# Reshaping a minibinder against a TfoX N-terminal domain protein

The binder covered a patch of short strands and neighbouring loops on a bacterial TfoX N-terminal domain-containing protein. This surface mixed methionines and tyrosines with lysines and exposed backbone.

Target sequence: MWEERLKIFDAIVAKCPRFERKGKSMIYTSANGHMFGLLNKAGEIGFRYSKEVQENYIKEFNSDYYKSYGAVMKGYVLIPSNMLTDLDKLAEYLNESYDYVMSLPPK

Starting minibinder, 77 residues: GEERRERILRLLRFAARVLGMSLRELRRIARSPDFIAMRALEALHERGMPEAKLKRFFEAWQKYEGEIDRVFDEELR

Folding the sequences together gives this model.
């Protein structure tokens, strides 16, 4: 299952020319010195946004806060499994996450 | 205050120790606290640290996320 989820994560990132997947056992994307896409050990995908946008997407997706190693990740939205069949749409959401971190002070 | 600063420094020194680096070396390669936390977690996970301990480390890191960068730079001044 985790290997299958890694293939999905990589397929999403492959549609996003502005950044690439990083990590080996912890899988993520980063830009402007900030992380914004994650795949946890349970195979769950999370995208980072502002707090307001995060809360809106949690409601819209009927989803939840995203966790890594059991800890809630600030600003991250859990991407529910029923959305994993639309890679083009997920790439749009991930690009929006990228735009968010690019608006933050650089690190 | 000073007690909070000391807790943050203990986290940073722990992460540096995990990664085999001085604080100065760690600051040179780490653009943000997120990178430091992820690198340390990856190393600890590969060494077999129990998930409960990984969770506690990450939660402590997140608690101070907004302050870690400042404290890091102040310590290296």
């Amino acid at each position: 299952m985790w290997e299958e989820r890694l293939k999905i994560f990589d397929a999403i990132v492959a549609k996003c020319p502005r950044f690439e997947r990083k990590g080996k056992s912890m899988i993520y994307t980063s830009a402007n010195g900030h992380m914004f896409g994650l795949l946890n050990k349970a195979g769950e995908i999370g995208f980072r946004y502002s707090k307001e946008v995060q809360e809106n997407y949690i409601k819209e997706f009927n989803s939840d806060y995203y966790k890594s190693y059991g800890a809630v990740m600030k600003g991250y939205v859990l991407i529910p499994s029923n959305m994993l069949t639309d890679l083009d749409k997920l790439a749009e959401y991930l690009n929006e996450s990228y735009d968010y971190v690019m608006s933050l002070p650089p690190k | 205050g000073e007690e909070r600063r000391e807790r943050i420094l203990r986290l940073l020194r722990f992460a540096a120790r995990v990664l085999g680096m001085s604080l100065r070396e760690l600051r040179r390669i780490a653009r943000s606290p997120d990178f430091i936390a992820m690198r340390a977690l990856e190393a600890l996970h590969e060494r077999g640290m129990p998930e409960a301990k990984l969770k506690r480390f990450f939660e402590a890191w997140q608690k101070y996320e907004g302050e870690i960068d400042r404290v890091f730079d102040e310590e290296l001044r």

All structures and effects on binding described here were computed, not measured. Each variant was made from, and compared with, the parent sequence, meaning the best design up to that point. Changes always refer to the binder.

## 1. p.Asp34Tyr

Tyrosine replaced Asp34 in helix 3, whose contacts were unknown because the starting design could not be placed reliably. Predicted affinity barely moved, and the change was dropped. The ring lay against target Met35, apparently to little benefit.

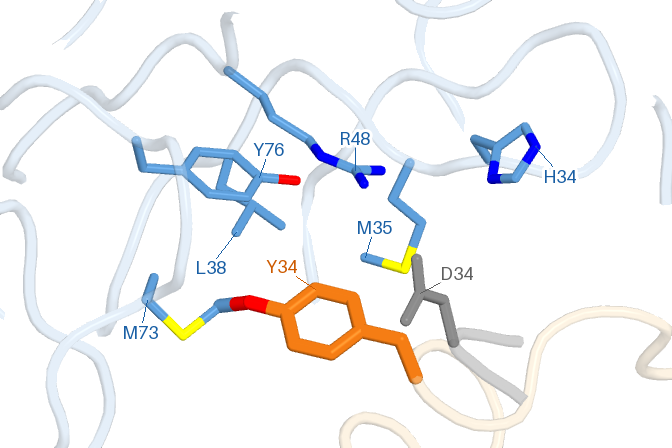
The p.Asp34Tyr site, with the old side chain gray, the new one orange and target residues, including His34 and Met35, blue. Only one of the repeated predictions is pictured each time, with dashes for its possible hydrogen bonds; the discussion ignores those that don't recur across predictions.

## 2. p.Arg31Pro, p.Leu54His and p.Lys55Asn

This variant altered loop residue Arg31 and two helix 4 residues, all without known contacts. Predicted affinity decreased, so the parent sequence stayed. The binder's position remained uncertain, leaving no contacts to explain the loss.

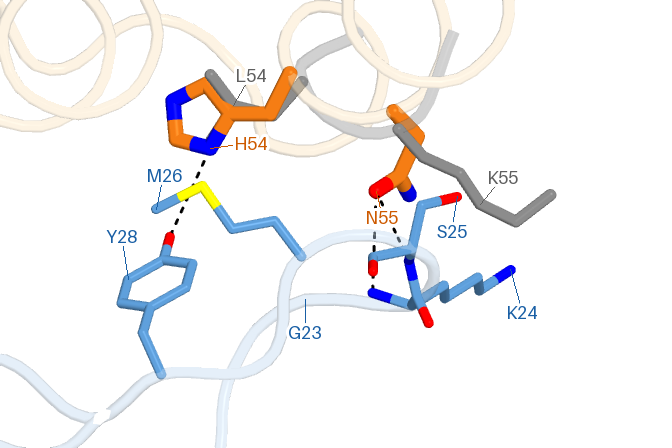
The p.Lys55Asn and p.Leu54His sites near target Lys24, Met26 and Tyr28, with the old binder superposed on the new pose.

## 3. p.His45Asp

His45 in helix 3, also without known partners, became aspartate. Predicted affinity increased, making this the parent sequence. The binder now had a defined position, with Asp45 forming a salt bridge to target Lys41 and resting against target Tyr69. Pairing opposite charges probably helped anchor the helix.

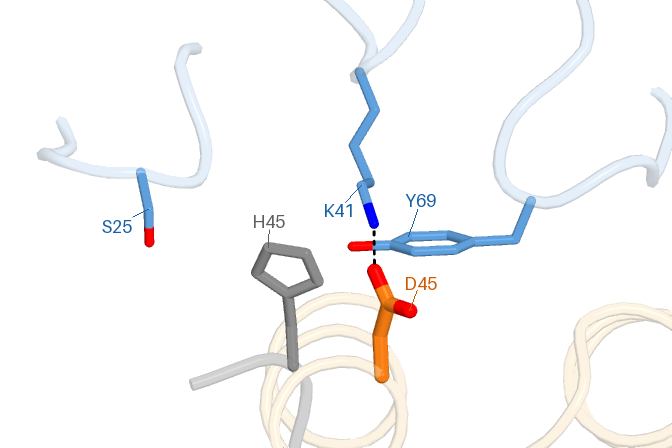
The p.His45Asp change with target Ser25, Lys41 and Tyr69.

## 4. p.Glu65Asp

Glu65 in helix 4, which paired with target Lys74, was shortened to aspartate. With predicted affinity about level, the change was not kept. Asp65 paired with target Lys107 instead, suggesting that one salt bridge could stand in for the other.

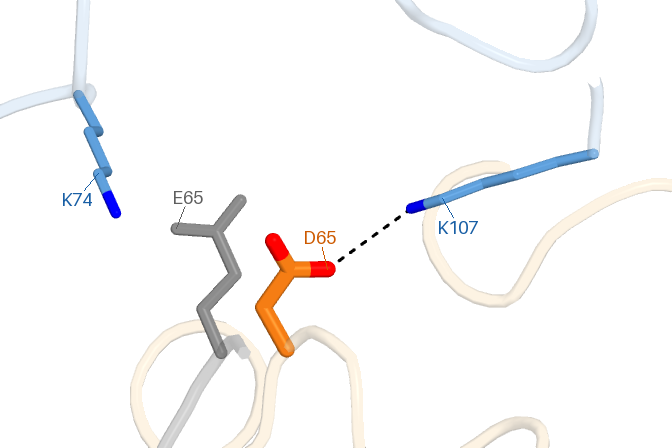
The p.Glu65Asp change with target Lys74 and Lys107.

## 5. p.Leu54Ile

Leu54 in helix 4, lying against target Tyr69, was exchanged for its isomer isoleucine. Predicted affinity held steady, and the parent sequence remained. Ile54 met the same ring, which seemed to accept either hydrophobic shape.

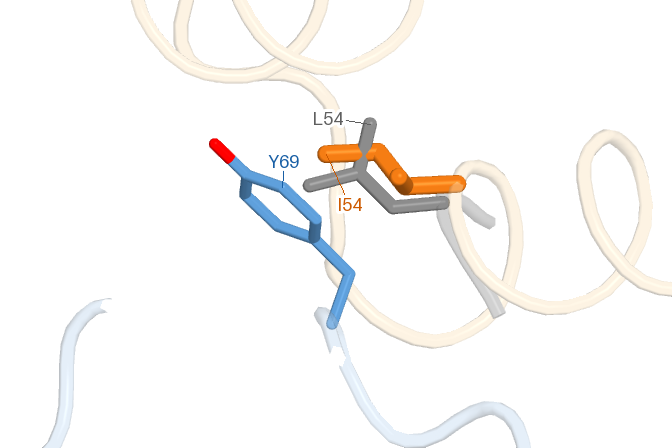
The p.Leu54Ile change beside target Tyr69.

## 6. p.Leu44Met, p.Glu51Arg and p.Leu54Ile

Leu44 in helix 3 had no lasting target contact. In helix 4, Glu51 grazed target Tyr69 and Gly70, and Leu54 leaned on that tyrosine. Changing all three increased predicted affinity, and the set was carried forward.

Binder Arg51 and Ile54 both met target Tyr69, while Met44 stayed off the interface. Binder Asp34 gained a hydrogen bond to the target's Met35 backbone and a salt bridge to its Arg48. Arginine often lies favorably against aromatic rings, but its contribution was not isolated.

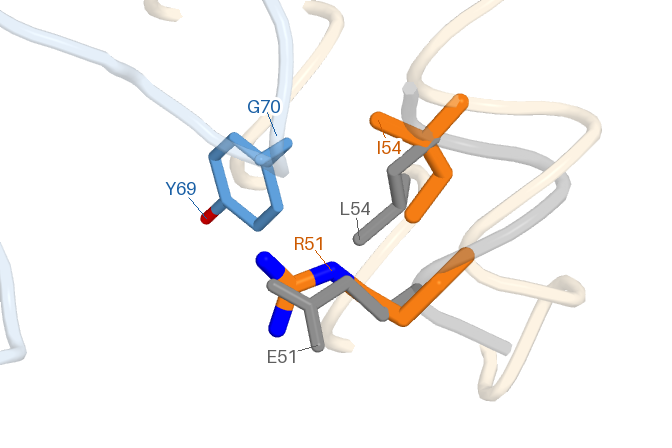
The p.Glu51Arg and p.Leu54Ile changes with target Tyr69 and Gly70.

## 7. p.Phe58Leu

Leucine replaced Phe58 in helix 4, whose ring touched target Ala71 and Met73. An increase in predicted affinity made this the parent sequence. Leu58 nestled against target Ser68, Tyr69 and Ala71, while binder Glu42 and Asp45 reached target Met26. The smaller side chain may have let both helices settle better.

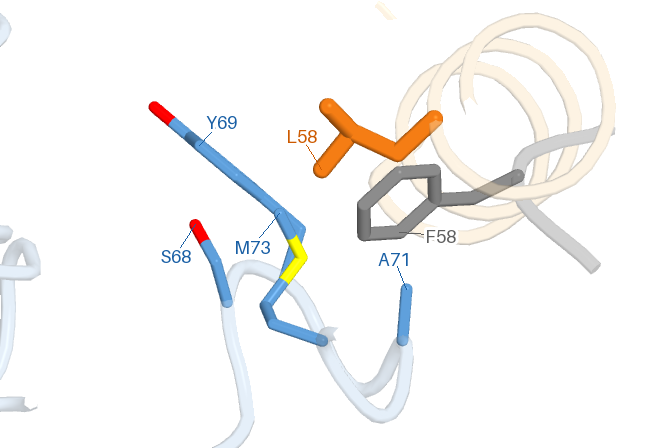
The p.Phe58Leu change with target Ser68, Tyr69, Ala71 and Met73.

## 8. p.Gln62Glu

Gln62 in helix 4 hydrogen-bonded to the backbone of target Val72 and Lys74 and lay against Met73 and Lys74. With glutamate there, predicted affinity decreased sharply, and the variant was discarded. Glu62 only brushed target Lys74. Unlike an amide, a carboxylate cannot donate hydrogen bonds, and its charge was probably unwelcome near backbone carbonyls.

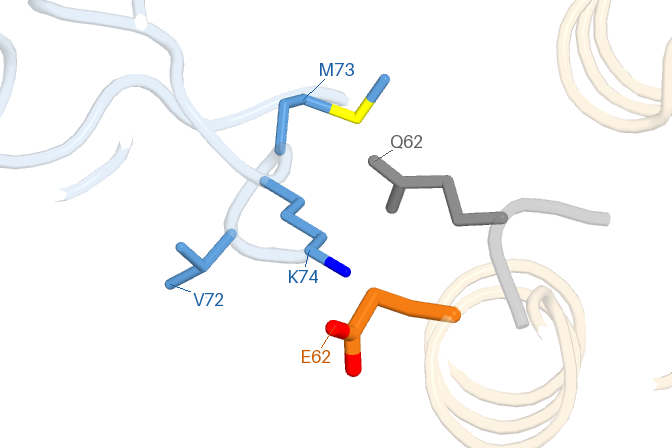
The p.Gln62Glu change with target Val72, Met73 and Lys74.

## 9. p.Gln62Leu

The same backbone-bonding glutamine next became leucine. Predicted affinity was essentially unchanged, and glutamine stayed. Leu62 made only glancing contact with target Val72 and Met73. Since leucine also lacked the hydrogen bonds, glutamate's penalty more likely arose from its charge.

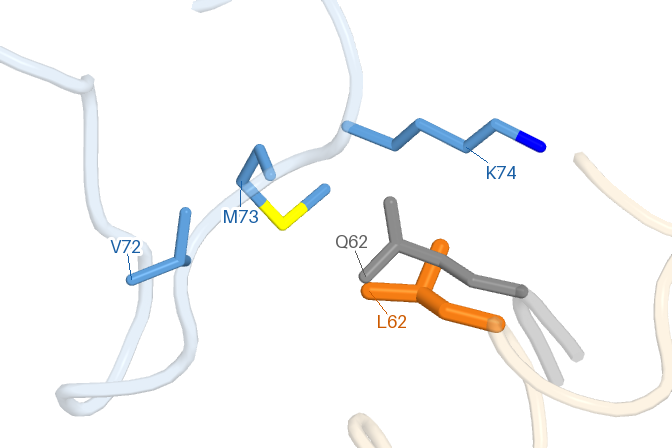
The p.Gln62Leu change with target Val72, Met73 and Lys74.

## 10. p.Asp34Ser

Binder Asp34, which touched target His34 and Met35 and bonded to the latter's backbone, became serine. This made little difference to predicted affinity and was not retained. Ser34 still touched target Met35 but lacked the hydrogen bond, which therefore seemed dispensable.

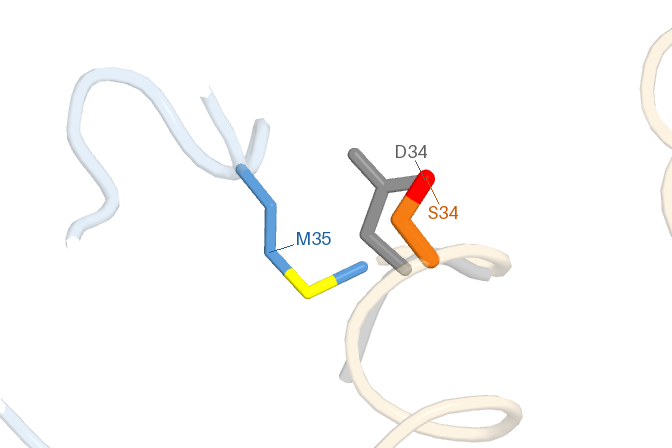
The p.Asp34Ser change beside target Met35, with the old binder superposed on the new pose.

## 11. p.Ala40Val

Ala40 in helix 3, with no persistent target contact, was enlarged to valine. Predicted affinity increased greatly, giving a new parent sequence. Val40 also stayed off the target, but binder Ser32 gained a hydrogen bond to the target's Gly33 backbone, and binder Pro33 met target Lys107. Better packing within the binder may have positioned this region, although the contacts offered no direct explanation.

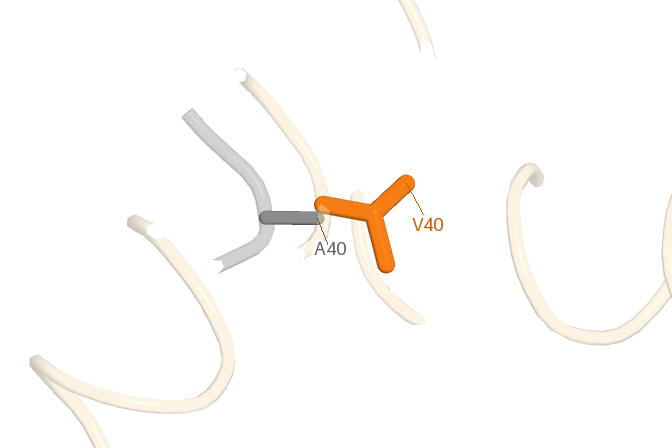
The p.Ala40Val change, with no target residue near enough to draw.

## 12. p.Ser32Thr

Ser32, in a binder loop, touched target Gly33 and bonded to its backbone. Threonine here decreased predicted affinity and was set aside. Thr32 touched target Gly33 and Lys107 without that hydrogen bond, and binder Asp69 lost its salt bridge to Lys107. The added methyl group may have disturbed this corner of the interface.

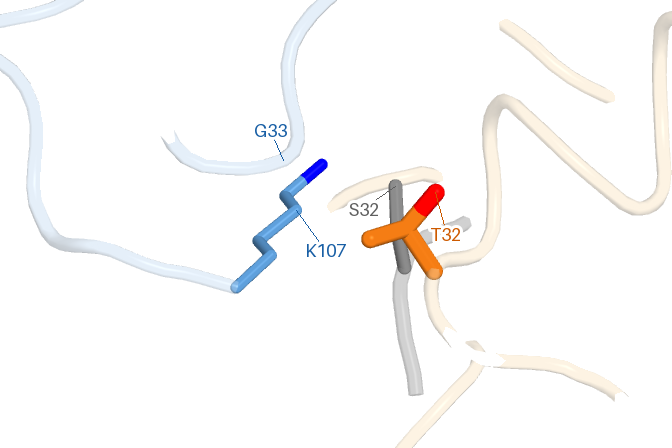
The p.Ser32Thr change with target Gly33 and Lys107.

## 13. p.Leu41Glu, p.Glu59Asn, p.Gln62Phe and p.Glu65Leu

Leu41 in helix 3 rested on target Met26 and Tyr69. In helix 4, Gln62 held the target's Val72 and Lys74 backbone, while Glu59 and Glu65 skimmed target Ala71 and Arg48, respectively. A large decrease in predicted affinity followed their replacement, so the parent sequence stood.

The binder could no longer be placed reliably. A charge at hydrophobic position 41 or a bulky ring at 62 could have been responsible, but neither was tested alone.

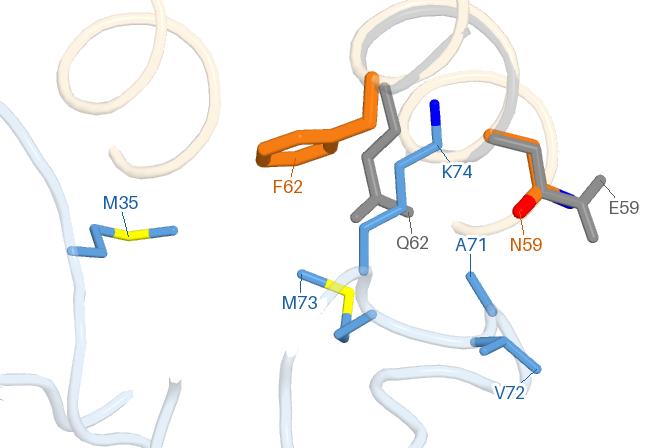
The p.Gln62Phe and p.Glu59Asn changes near target Ala71 through Lys74, with the variant superposed on the earlier pose.

## 14. p.Phe35Glu

Phe35 in helix 3, lightly touching target Tyr28, became glutamate. Predicted affinity stayed much the same, and the change was left behind. Glu35 touched that tyrosine just as lightly, consistent with a tolerant position at the rim.

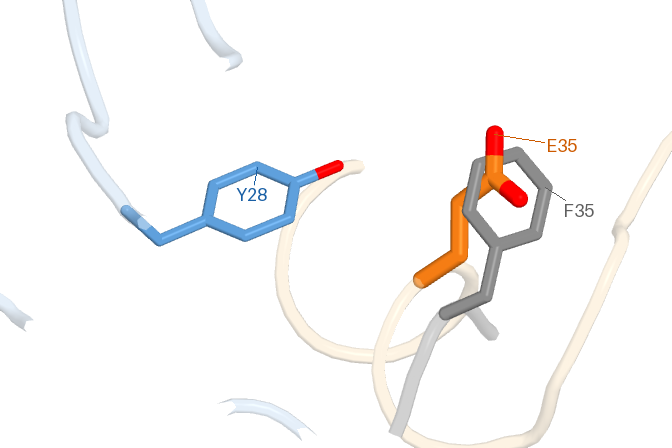
The p.Phe35Glu change beside target Tyr28.

## 15. p.Asp69Gln

Neutral glutamine replaced Asp69 in helix 4, which formed a salt bridge with target Lys107. Predicted affinity decreased steeply, so aspartate stayed. Gln69 found no stable partner, and binder Ser32 lost its hold on target Gly33. The charge pair may have steadied this end of the interface.

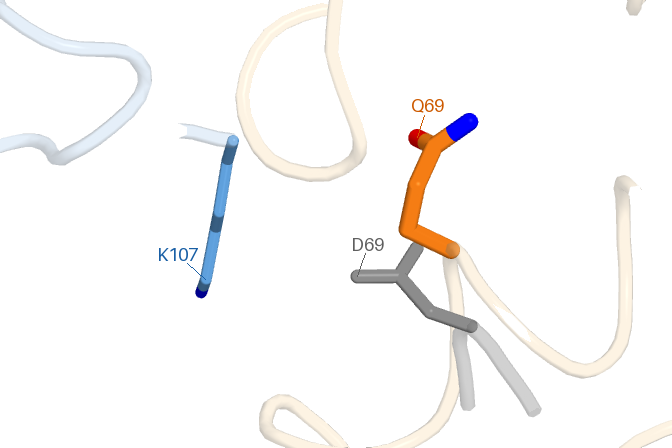
The p.Asp69Gln change with target Lys107.

## 16. p.Ser32Thr, p.Phe35Glu, p.Ala37Leu and p.Arg39Lys

Binder Ser32 bonded to target Gly33 and Phe35 grazed target Tyr28, while Ala37 and Arg39 in helix 3 had no lasting target contacts. Together, the four changes increased predicted affinity and were kept.

Thr32 lay against target Lys107, Glu35 still grazed target Tyr28, Leu37 brushed target Met35, and Lys39 stayed clear. Alone, p.Ser32Thr had been unfavorable and p.Phe35Glu neutral, so the gain presumably involved the other changes or the combination itself.

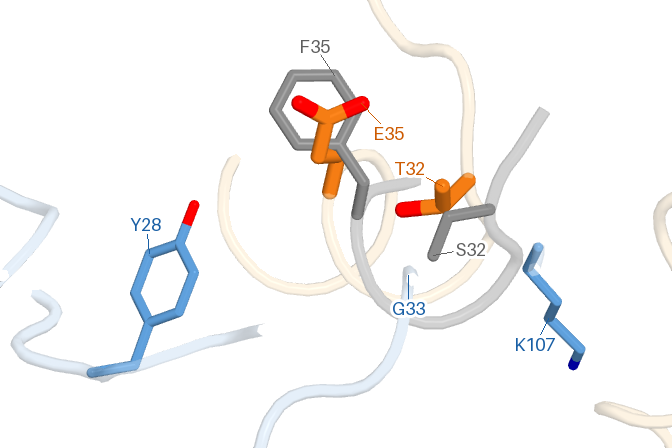
The p.Ser32Thr and p.Phe35Glu changes with target Tyr28, Gly33 and Lys107.

## The final design

Variant 16 was the best overall, with a confidently modelled interface and far higher predicted affinity than the start. It also carried p.Ala40Val, p.Leu44Met, p.His45Asp, p.Glu51Arg, p.Leu54Ile and p.Phe58Leu.

Final sequence: GEERRERILRLLRFAARVLGMSLRELRRIARTPDEILMKVLEAMDERGMPRAKIKRFLEAWQKYEGEIDRVFDEELR

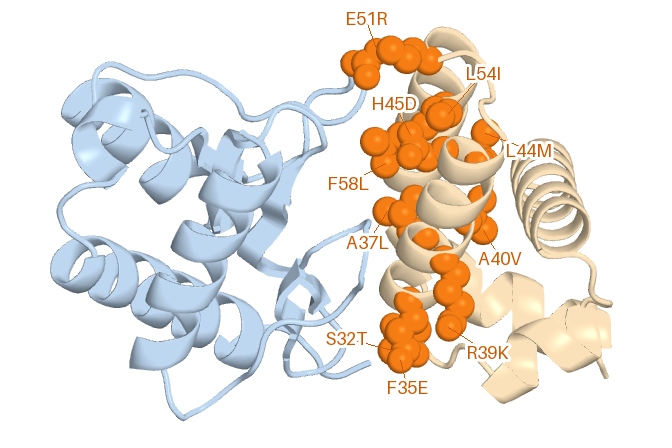
The final complex, with the target pale blue, the binder pale orange and side chains differing from the start as orange spheres.

## What this target wanted from a binder

The predictions favored two helices presenting a hydrophobic centre. Binder Met38 covered target Met26, Tyr28 and Met35, with Leu41 also on Met26. Binder Arg51 and Ile54 met target Tyr69, and leucine at 58 suited the target's Ser68 to Met73 loop better than phenylalanine did. Away from the interface, valine was strongly preferred to alanine at 40.

Around that centre, the predictions favored acids facing target lysines: Asp45 for Lys41, and Asp69 near Lys107, although Glu65 held that salt bridge in the final model. Binder Glu42 hydrogen-bonded to target Ser25, and position 62 suited a neutral glutamine or leucine. Binder positions 34 and 35 tolerated varied side chains.

The predictions argued against glutamate at 62, glutamine at 69, threonine at 32 on its own, and the combination that included glutamate at 41 and phenylalanine at 62.